Q: The target is a bacterial CarD family transcriptional regulator: MYDVGDKVVYPHHGAGTVVKKEKREVLGEQREYLTIKILHNDMTVQVPSENADKVGLRRVIGEKEIGGVLTALTGVSTEMPKNWNRRFKHNRDKMKTGDILELAEVVRNLALRDREKGLSTGEKQMFVKAKKILASELMYAKDMDEETCADWLEEVLASDSPPKKKPAAKKKAAAAATA

The starting binder is a nanobody: DVQLVESGGGLVQAGGSLRVSCAASGRTSIIAIEGWFRQAPGKEREFVAAIAFEYGPLYYADSVKGRFTISRDSAKNTVYLQMNSLKPEDTAVYYCAASPRKDTGGLDYPGFYDYWGQGTQVTVSS

The two are predicted to dock like this:
Amino acid sequence: MYDVGDKVVYPHHGAGTVVKKEKREVLGEQREYLTIKILHNDMTVQVPSENADKVGLRRVIGEKEIGGVLTALTGVSTEMPKNWNRRFKHNRDKMKTGDILELAEVVRNLALRDREKGLSTGEKQMFVKAKKILASELMYAKDMDEETCADWLEEVLASDSPPKKKPAAKKKAAAAATA
Amino acid sequence: DVQLVESGGGLVQAGGSLRVSCAASGRTSIIAIEGWFRQAPGKEREFVAAIAFEYGPLYYADSVKGRFTISRDSAKNTVYLQMNSLKPEDTAVYYCAASPRKDTGGLDYPGFYDYWGQGTQVTVSS
């Protein structure tokens, strides 16, 4: 059940906030609708509550889940099919799960492949889309603005190990590594 | 294939209301998403609203939220755009569009849609 003020993720559109719940009569029946304002484009989406789980709506992850995301983003690549068509479908299917760890895995695998072999045009588009969706959720989860989050994500992807842990709700420079 | 015909445009004073309609015919069973776009003179065509399936999800551009309502009458294969609290800046040709795509990412761009109507003029006077 979702409430007004909840930070949510809407598949293919990214993170947003529930701004209203209301009942409407549609097709002779009373149906509850959730109104969601999408962060990156200000689009308003009204979703029948009964279909929220079916469309893949979920809450933004909490602070405890961020560690797993960092591990996935900095780890070694996982296996991907060698055939381009199967690899593209493999990654697309992972993105459709709505699981942030699956999405982080796709982003990491494509980042590493780009450094080693380069990406096809379709893979580059998928990589950009996957990074954008991931960043939109991390903005809320880490309480960061879009520019800061995008810079942070690129810095993480350039790394082969997780950055040092950050105190809750604050950003830290890498200077902690020398202390 | 699919044909879309808009109707209901006209002249209305600021603050007034108008309802435009989009009737679909042909292979309408392939349609997953239907939407409205508008184009003012000298501007690019912009997204207004869209509806998926029979009763939602519903999608609205920020500029029209709370004032415009999209709905569908499946028995008539018709989508409506109820426009309330109209402003002079709502003046445009309104186009109905339809797409067989079920992946809604990008539905706010014209390239998402395969089928288009001819447009209906809405003019809001000061």
């Amino acid at each position: 059940m979702y409430d007004v003020g909840d930070k949510v993720v809407y598949p293919h559109h990214g993170a947003g906030t529930v701004v209203k719940k209301e009942k409407r009569e549609v097709l002779g029946e009373q149906r509850e609708y959730l109104t969601i304002k999408i962060l990156h484009n200000d689009m308003t989406v009204q979703v029948p509550s009964e279909n929220a789980d079916k469309v893949g709506l979920r809450r933004v992850i909490g602070e405890k889940e961020i560690g797993g995301v960092l591990t996935a983003l900095t780890g070694v690549s996982t296996e991907m099919p060698k055939n381009w068509n199967r690899r593209f479908k493999h990654n697309r299917d992972k993105m459709k799960t709505g699981d942030i760890l699956e999405l982080a895995e796709v982003v990491r695998n494509l980042a590493l492949r780009d450094r080693e072999k380069g990406l096809s045009t379709g893979e580059k588009q998928m990589f950009v889309k996957a990074k954008k969706i991931l960043a939109s959720e991390l903005m809320y989860a880490k309480d960061m603005d879009e520019e800061t989050c995008a810079d942070w994500l690129e810095e993480v992807l350039a790394s082969d190990s997780p950055p040092k842990k950050k105190p809750a709700a604050k950003k830290k420079a890498a200077a902690a590594a020398t202390a | 294939d699919v044909q879309l015909v808009e109707s209901g445009g006209g002249l209305v004073q600021a603050g007034g209301s108008l309802r435009v309609s989009c009737a679909a015919s042909g292979r309408t069973s392939i349609i997953a998403i239907e939407g409205w776009f508008r184009q003012a003179p000298g501007k690019e065509r912009e997204f207004v609203a869209a509806i998926a399936f029979e009763y939602g999800p519903l999608y609205y551009a920020d500029s029209v939220k709370g004032r415009f309502t999209i709905s569908r009458d499946s028995a008539k294969n018709t989508v409506y755009l109820q426009m309330n609290s109209l402003k002079p800046e709502d003046t445009a040709v309104y186009y109905c569009a339809a797409s067989p795509r079920k992946d809604t990412g990008g539905l706010d761009y014209p390239g998402f849609y395969d089928y288009w109507g001819q447009g209906t003029q809405v003019t809001v006077s000061s």

How does it sit, numbering each chain sequentially?

A: Every structure and outcome here is predicted by a model, not measured. The backbones of binder L58 and Y60 pair with a target strand at Q46 and T44. In CDR2, Y55 lies against target V26, L27, R31 and P48, while Y59 meets target Y10, M43 and V45. CDR3 reaches target H12, H13 and M43. This is our first template, the design to beat.

Q: Could Y55W+D103W+D108E give the binder a tighter hold?

A: No, the predicted hold is far looser. Binder W55 shifts to target N51, K54 and V55, giving up tyrosine's hydrogen bonds. Binder W103 loses target H12, and E108 only grazes target M43. Any of these could contribute.

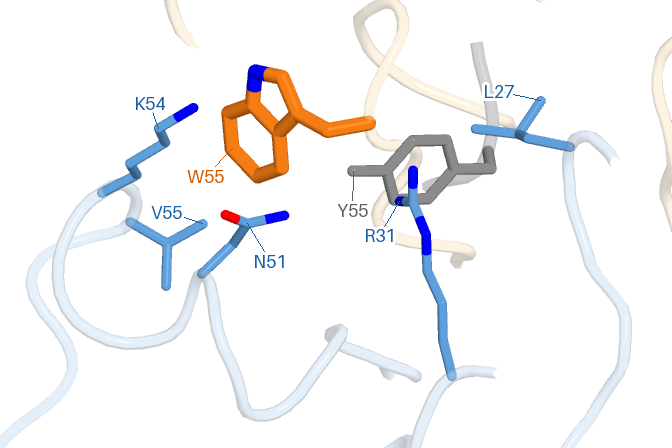
Y55W, with the old binder overlaid on the new pose: old side chain gray, new orange, and target L27, R31, N51, K54 and V55 blue. Only one of the repeated predictions is pictured each time, with dashes for its possible hydrogen bonds; the text counts only contacts that most of the models share.

Q: Is I30T+E34M+P57V a stronger or weaker binder than the template?

A: Stronger in the prediction, so it becomes the template. Neither CDR1 position, 30 or 34, makes lasting target contact, and binder V57 rests on target V47 as proline did. Binder Y55 moves toward target N51 and K54, but the contacts single out no cause.

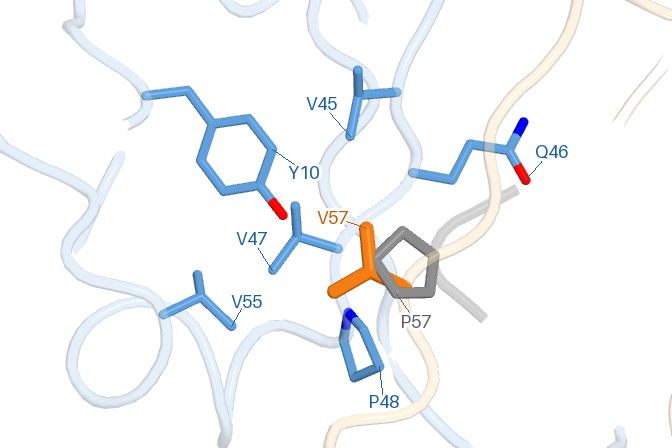
P57V beside target Y10, V47 and V55.

Q: Rank G106D against the template: which binds more strongly?

A: The variant is predicted stronger and is carried forward. Glycine in this CDR3 position only brushed target K129, whereas aspartate forms a salt bridge with it. As the change stands alone, pairing those opposite charges is the likely reason.

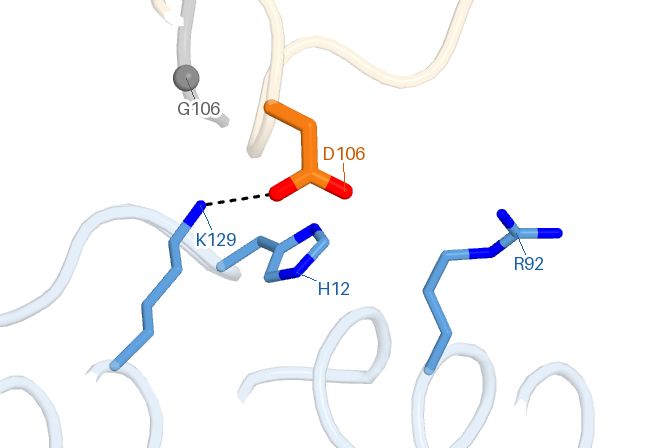
G106D beside target H12, R92 and K129.

Q: Could Y59F+R101S+Y109Q tighten the hold?

A: Yes, the modelled hold is tighter, making this the template. Binder F59 gives up the hydrogen bond to target Y10 but stays against Y10, H13, M43 and V45, a largely nonpolar patch that may suit a plain ring. Binder V57 now also meets target Y10. Positions 101 and 109 in CDR3 stay off the interface, though they could help indirectly.

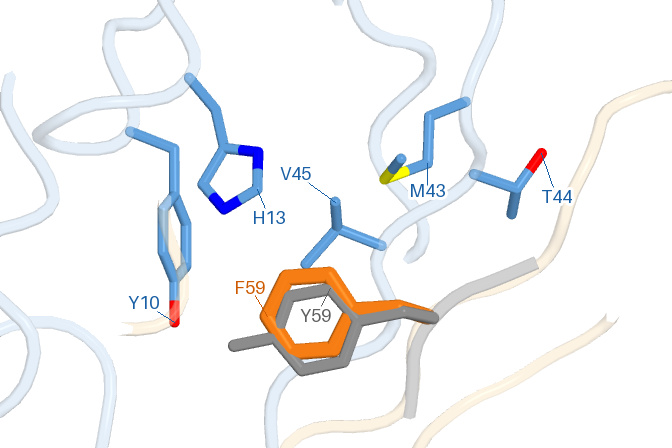
Y59F among target Y10, H13, M43 and V45.

Q: Is Y55G+V57P+F59Y stronger or weaker?

A: Much weaker, by prediction. Binder G55 keeps the backbone hydrogen bond to target N51 but has no side chain to bury. Binder P57 leaves target Y10 and V47 for V55, while binder Y59 regains its bond to target Y10 and loses H13. Reduced CDR2 packing plausibly hurts.

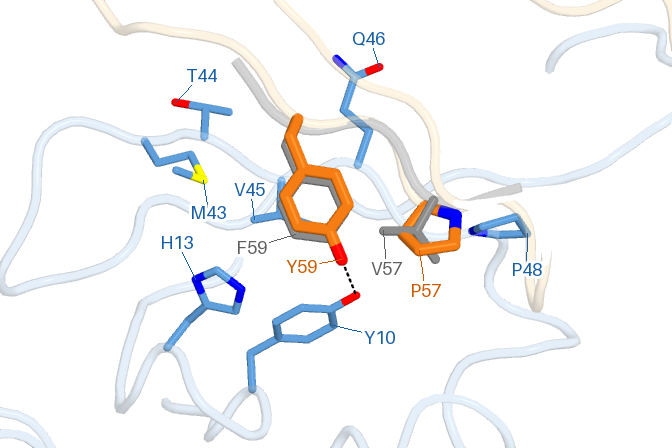
F59Y+V57P near target Y10, H13, M43 and V45.

Q: Which binds more strongly, V57I+D103G+D106R or the template?

A: The template, by a wide computed margin. Binder R106 loses the salt bridge, replacing the partner of target K129 with another positive charge. Binder G103 drops the hydrogen bond to target H12, and binder I57 slides from target Y10 and V47 to V55.

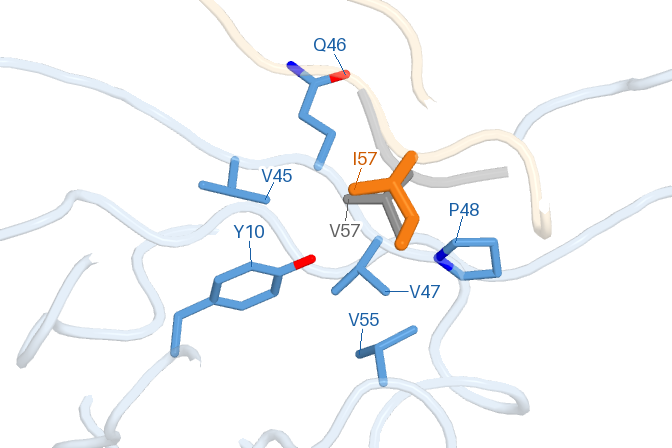
V57I beside target Y10, V47 and V55.

Q: Could Y55R give a tighter hold?

A: No, the predicted hold stays similar, and the template stands. Arginine keeps the backbone bond to target N51 and lies along N51, K54 and V55. Its long side chain apparently substitutes for the ring, despite the positive charge of target K54 nearby.

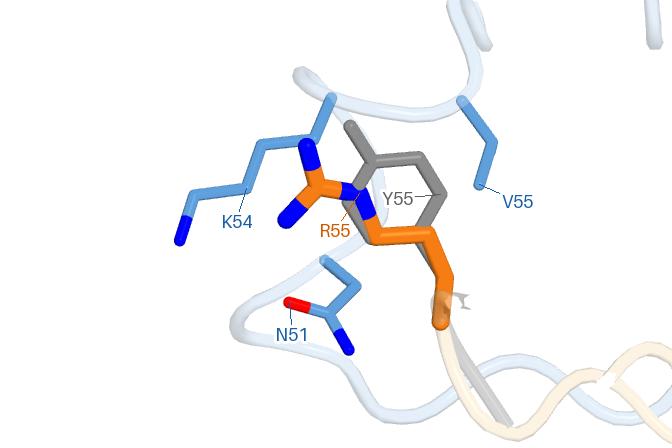
Y55R beside target N51, K54 and V55.

Q: Is Y55G+V57P+D106G stronger or weaker than the template?

A: It is expected to be far weaker. Binder G55 loses its packing and backbone bond, and P57 leaves target Y10 and V47. Target K129 loses both the salt bridge and a backbone hydrogen bond from binder G105. Both loops lose contacts, so neither alone can be blamed.

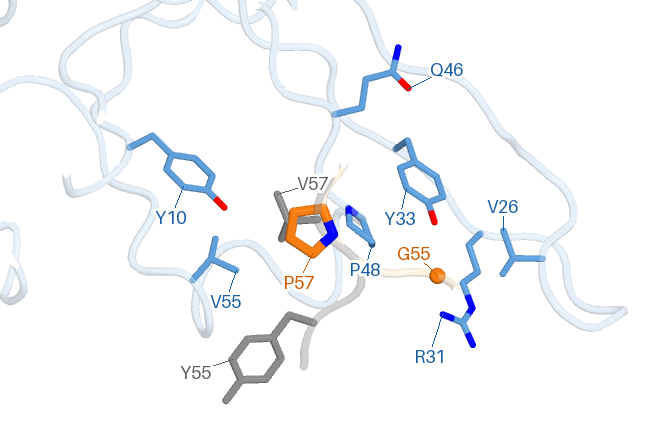
V57P+Y55G near target Y10, Y33, P48 and V55.

Q: How does F59L rank against the template?

A: The template is predicted to bind more strongly. Leucine keeps target M43 and V45 but misses Y10 and H13, and CDR3 hydrogen bonds to target H12 and H13 disappear. New contacts around target V26, L27 and Y33 evidently don't compensate. This round suggests that binder position 59 needs to span the whole patch.

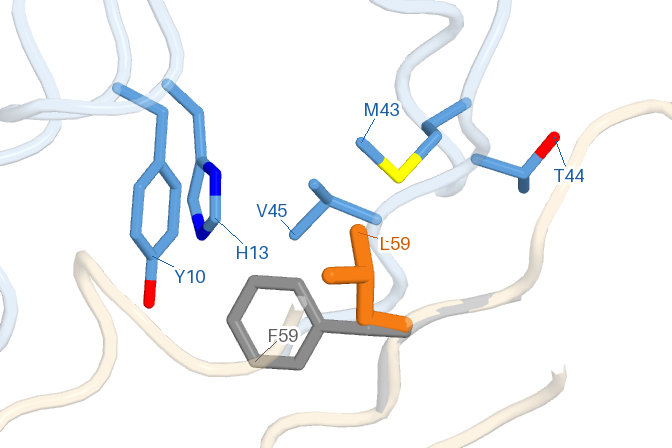
F59L among target Y10, H13, M43 and V45.

Q: Could F59L+D103F+D108E tighten the hold?

A: No, the computed hold is looser. Binder L59 again misses target Y10 and H13. Binder F103 leans on target H12 and K96 without aspartate's hydrogen bond, and binder E108 still meets target M43. Given the previous round, leucine could explain the decline by itself.

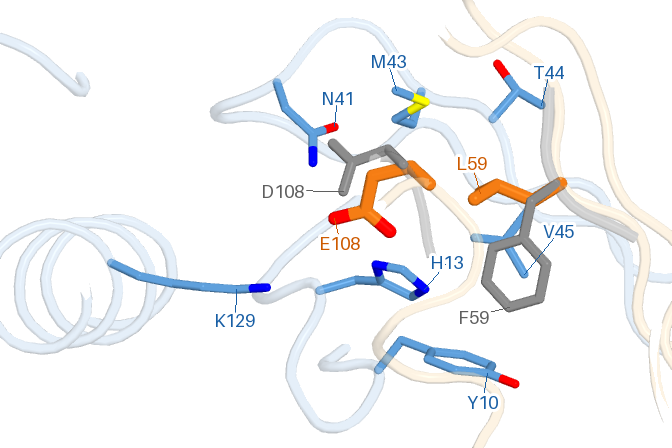
F59L+D108E near target Y10, H13, N41 and M43.

Q: Is G56L a stronger or weaker binder?

A: Neither; it is predicted about on par and isn't kept. Where this CDR2 glycine hardly met the target, leucine rests against target L27 and R31 and makes a backbone hydrogen bond to Y33. Extra contact here brings no evident gain.

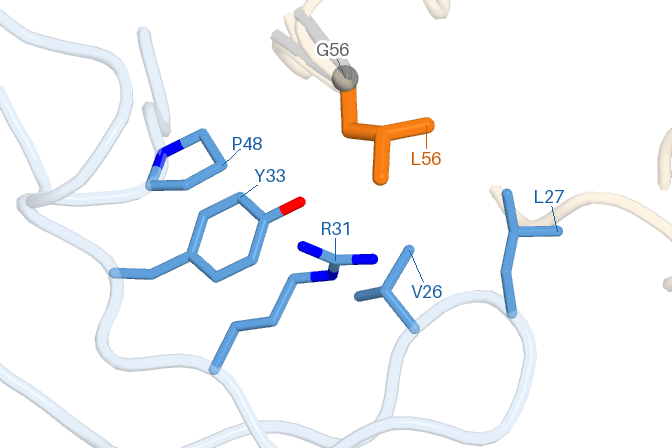
G56L beside target L27, R31 and Y33.

Q: Rank Y55W+F59I+G105P against the template.

A: The template binds far more strongly in the model. Binder W55 preserves tyrosine's contacts, but I59, like leucine, loses target Y10 and H13. Binder P105 trades the backbone bond to target K129 for contact with H12, and binder T104 loses a hydrogen bond to target H13. Proline's rigidity may disturb that loop.

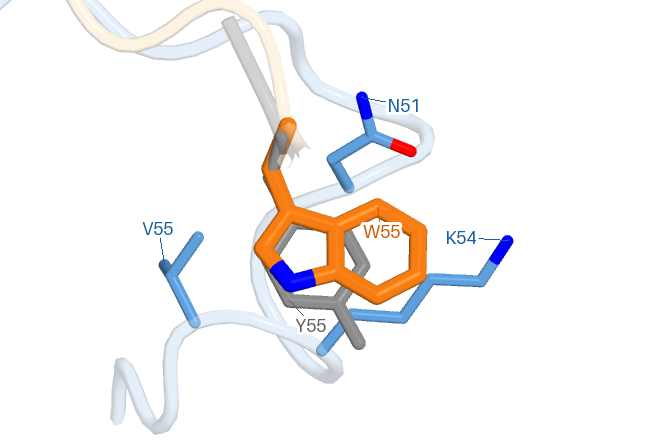
Y55W beside target N51, K54 and V55.

Q: Could L58I+G105M+D106N give a tighter hold?

A: No, a looser one is predicted. Binder I58 keeps the backbone pairing with target Q46, and binder M105 adds packing against target H12, M95 and K129. Neutral N106, however, cannot form the binder's salt bridge, which seems the likeliest cost.

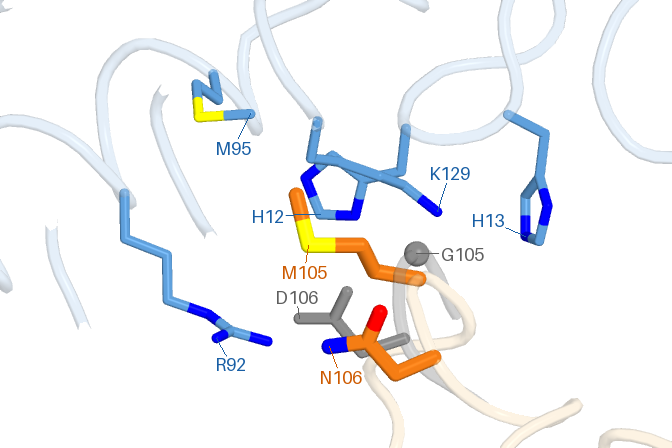
G105M+D106N near target H12, M95 and K129.

Q: Is Y55W+D103V+T104I stronger or weaker?

A: Far weaker, as modelled. Binder W55 again keeps its partners, but the nonpolar V103 and I104 lose the hydrogen bonds to target H12 and H13. Binder G105 also lets go of target K129, and binder F59 of target H13. The histidines seem to favor polar partners in CDR3.

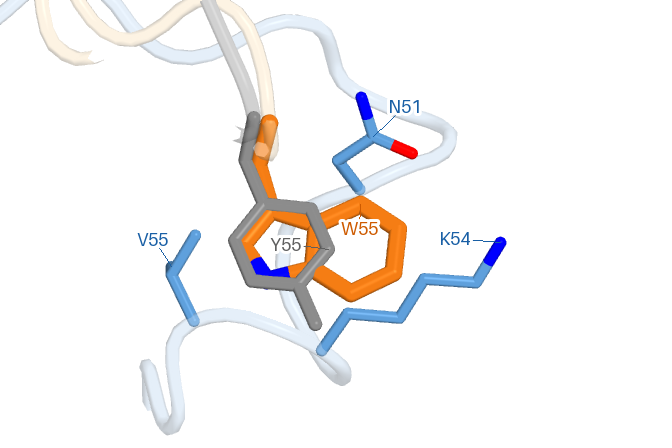
Y55W alongside target N51, K54 and V55.

Q: Which binds more strongly, L58N+F59M+D106T or the template?

A: The template, by a large predicted margin. Binder N58 retains the strand pairing, and M59 reaches everything phenylalanine did, though a flexible chain may fit less snugly than a ring. Binder T106 loses the salt bridge, and CDR3's hydrogen bonds rearrange. These effects can't be separated.

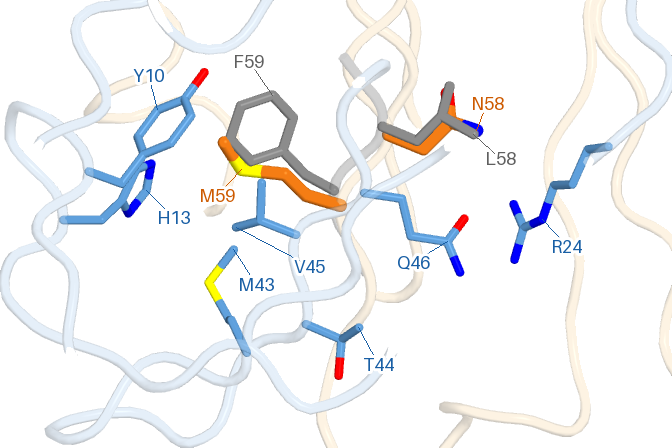
F59M+L58N near target Y10, H13, M43 and Q46.

Q: Which design comes out best overall?

A: The template from round four, carrying I30T+E34M+P57V+Y59F+R101S+G106D+Y109Q. It is predicted to bind far better than the start, with a confidently modelled interface.

Its sequence is: DVQLVESGGGLVQAGGSLRVSCAASGRTSTIAIMGWFRQAPGKEREFVAAIAFEYGVLFYADSVKGRFTISRDSAKNTVYLQMNSLKPEDTAVYYCAASPSKDTGDLDQPGFYDYWGQGTQVTVSS

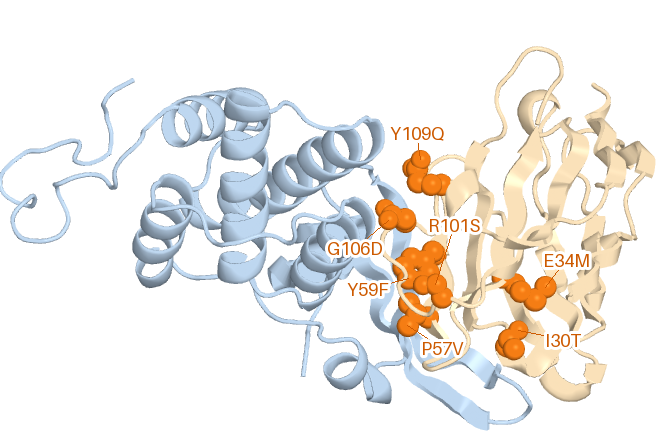
The whole final complex, with the target pale blue, the binder pale orange and side chains that differ from the start as orange spheres.

Q: What does this target want from a binder?

A: The predictions favor backbone pairing from binder positions 58 and 60 to the target strand, with phenylalanine at binder 59 spanning target Y10, H13, M43 and V45. In CDR3 they favor aspartate at 106, facing target K129. Those two side chains have the clearest support, from single changes.

Combined changes also point to valine at binder 57, the small polar D103 and T104 beside the target's histidines, and perhaps glycine at binder 105. Binder 55 accepts tyrosine or arginine, both long enough to lie along target N51, K54 and V55.

The predictions argue against leucine at binder 59 and against removing the negative charge at 106. Less directly, they discourage glycine at 55, proline at 57 and hydrophobic replacements for CDR3's hydrogen-bonding residues.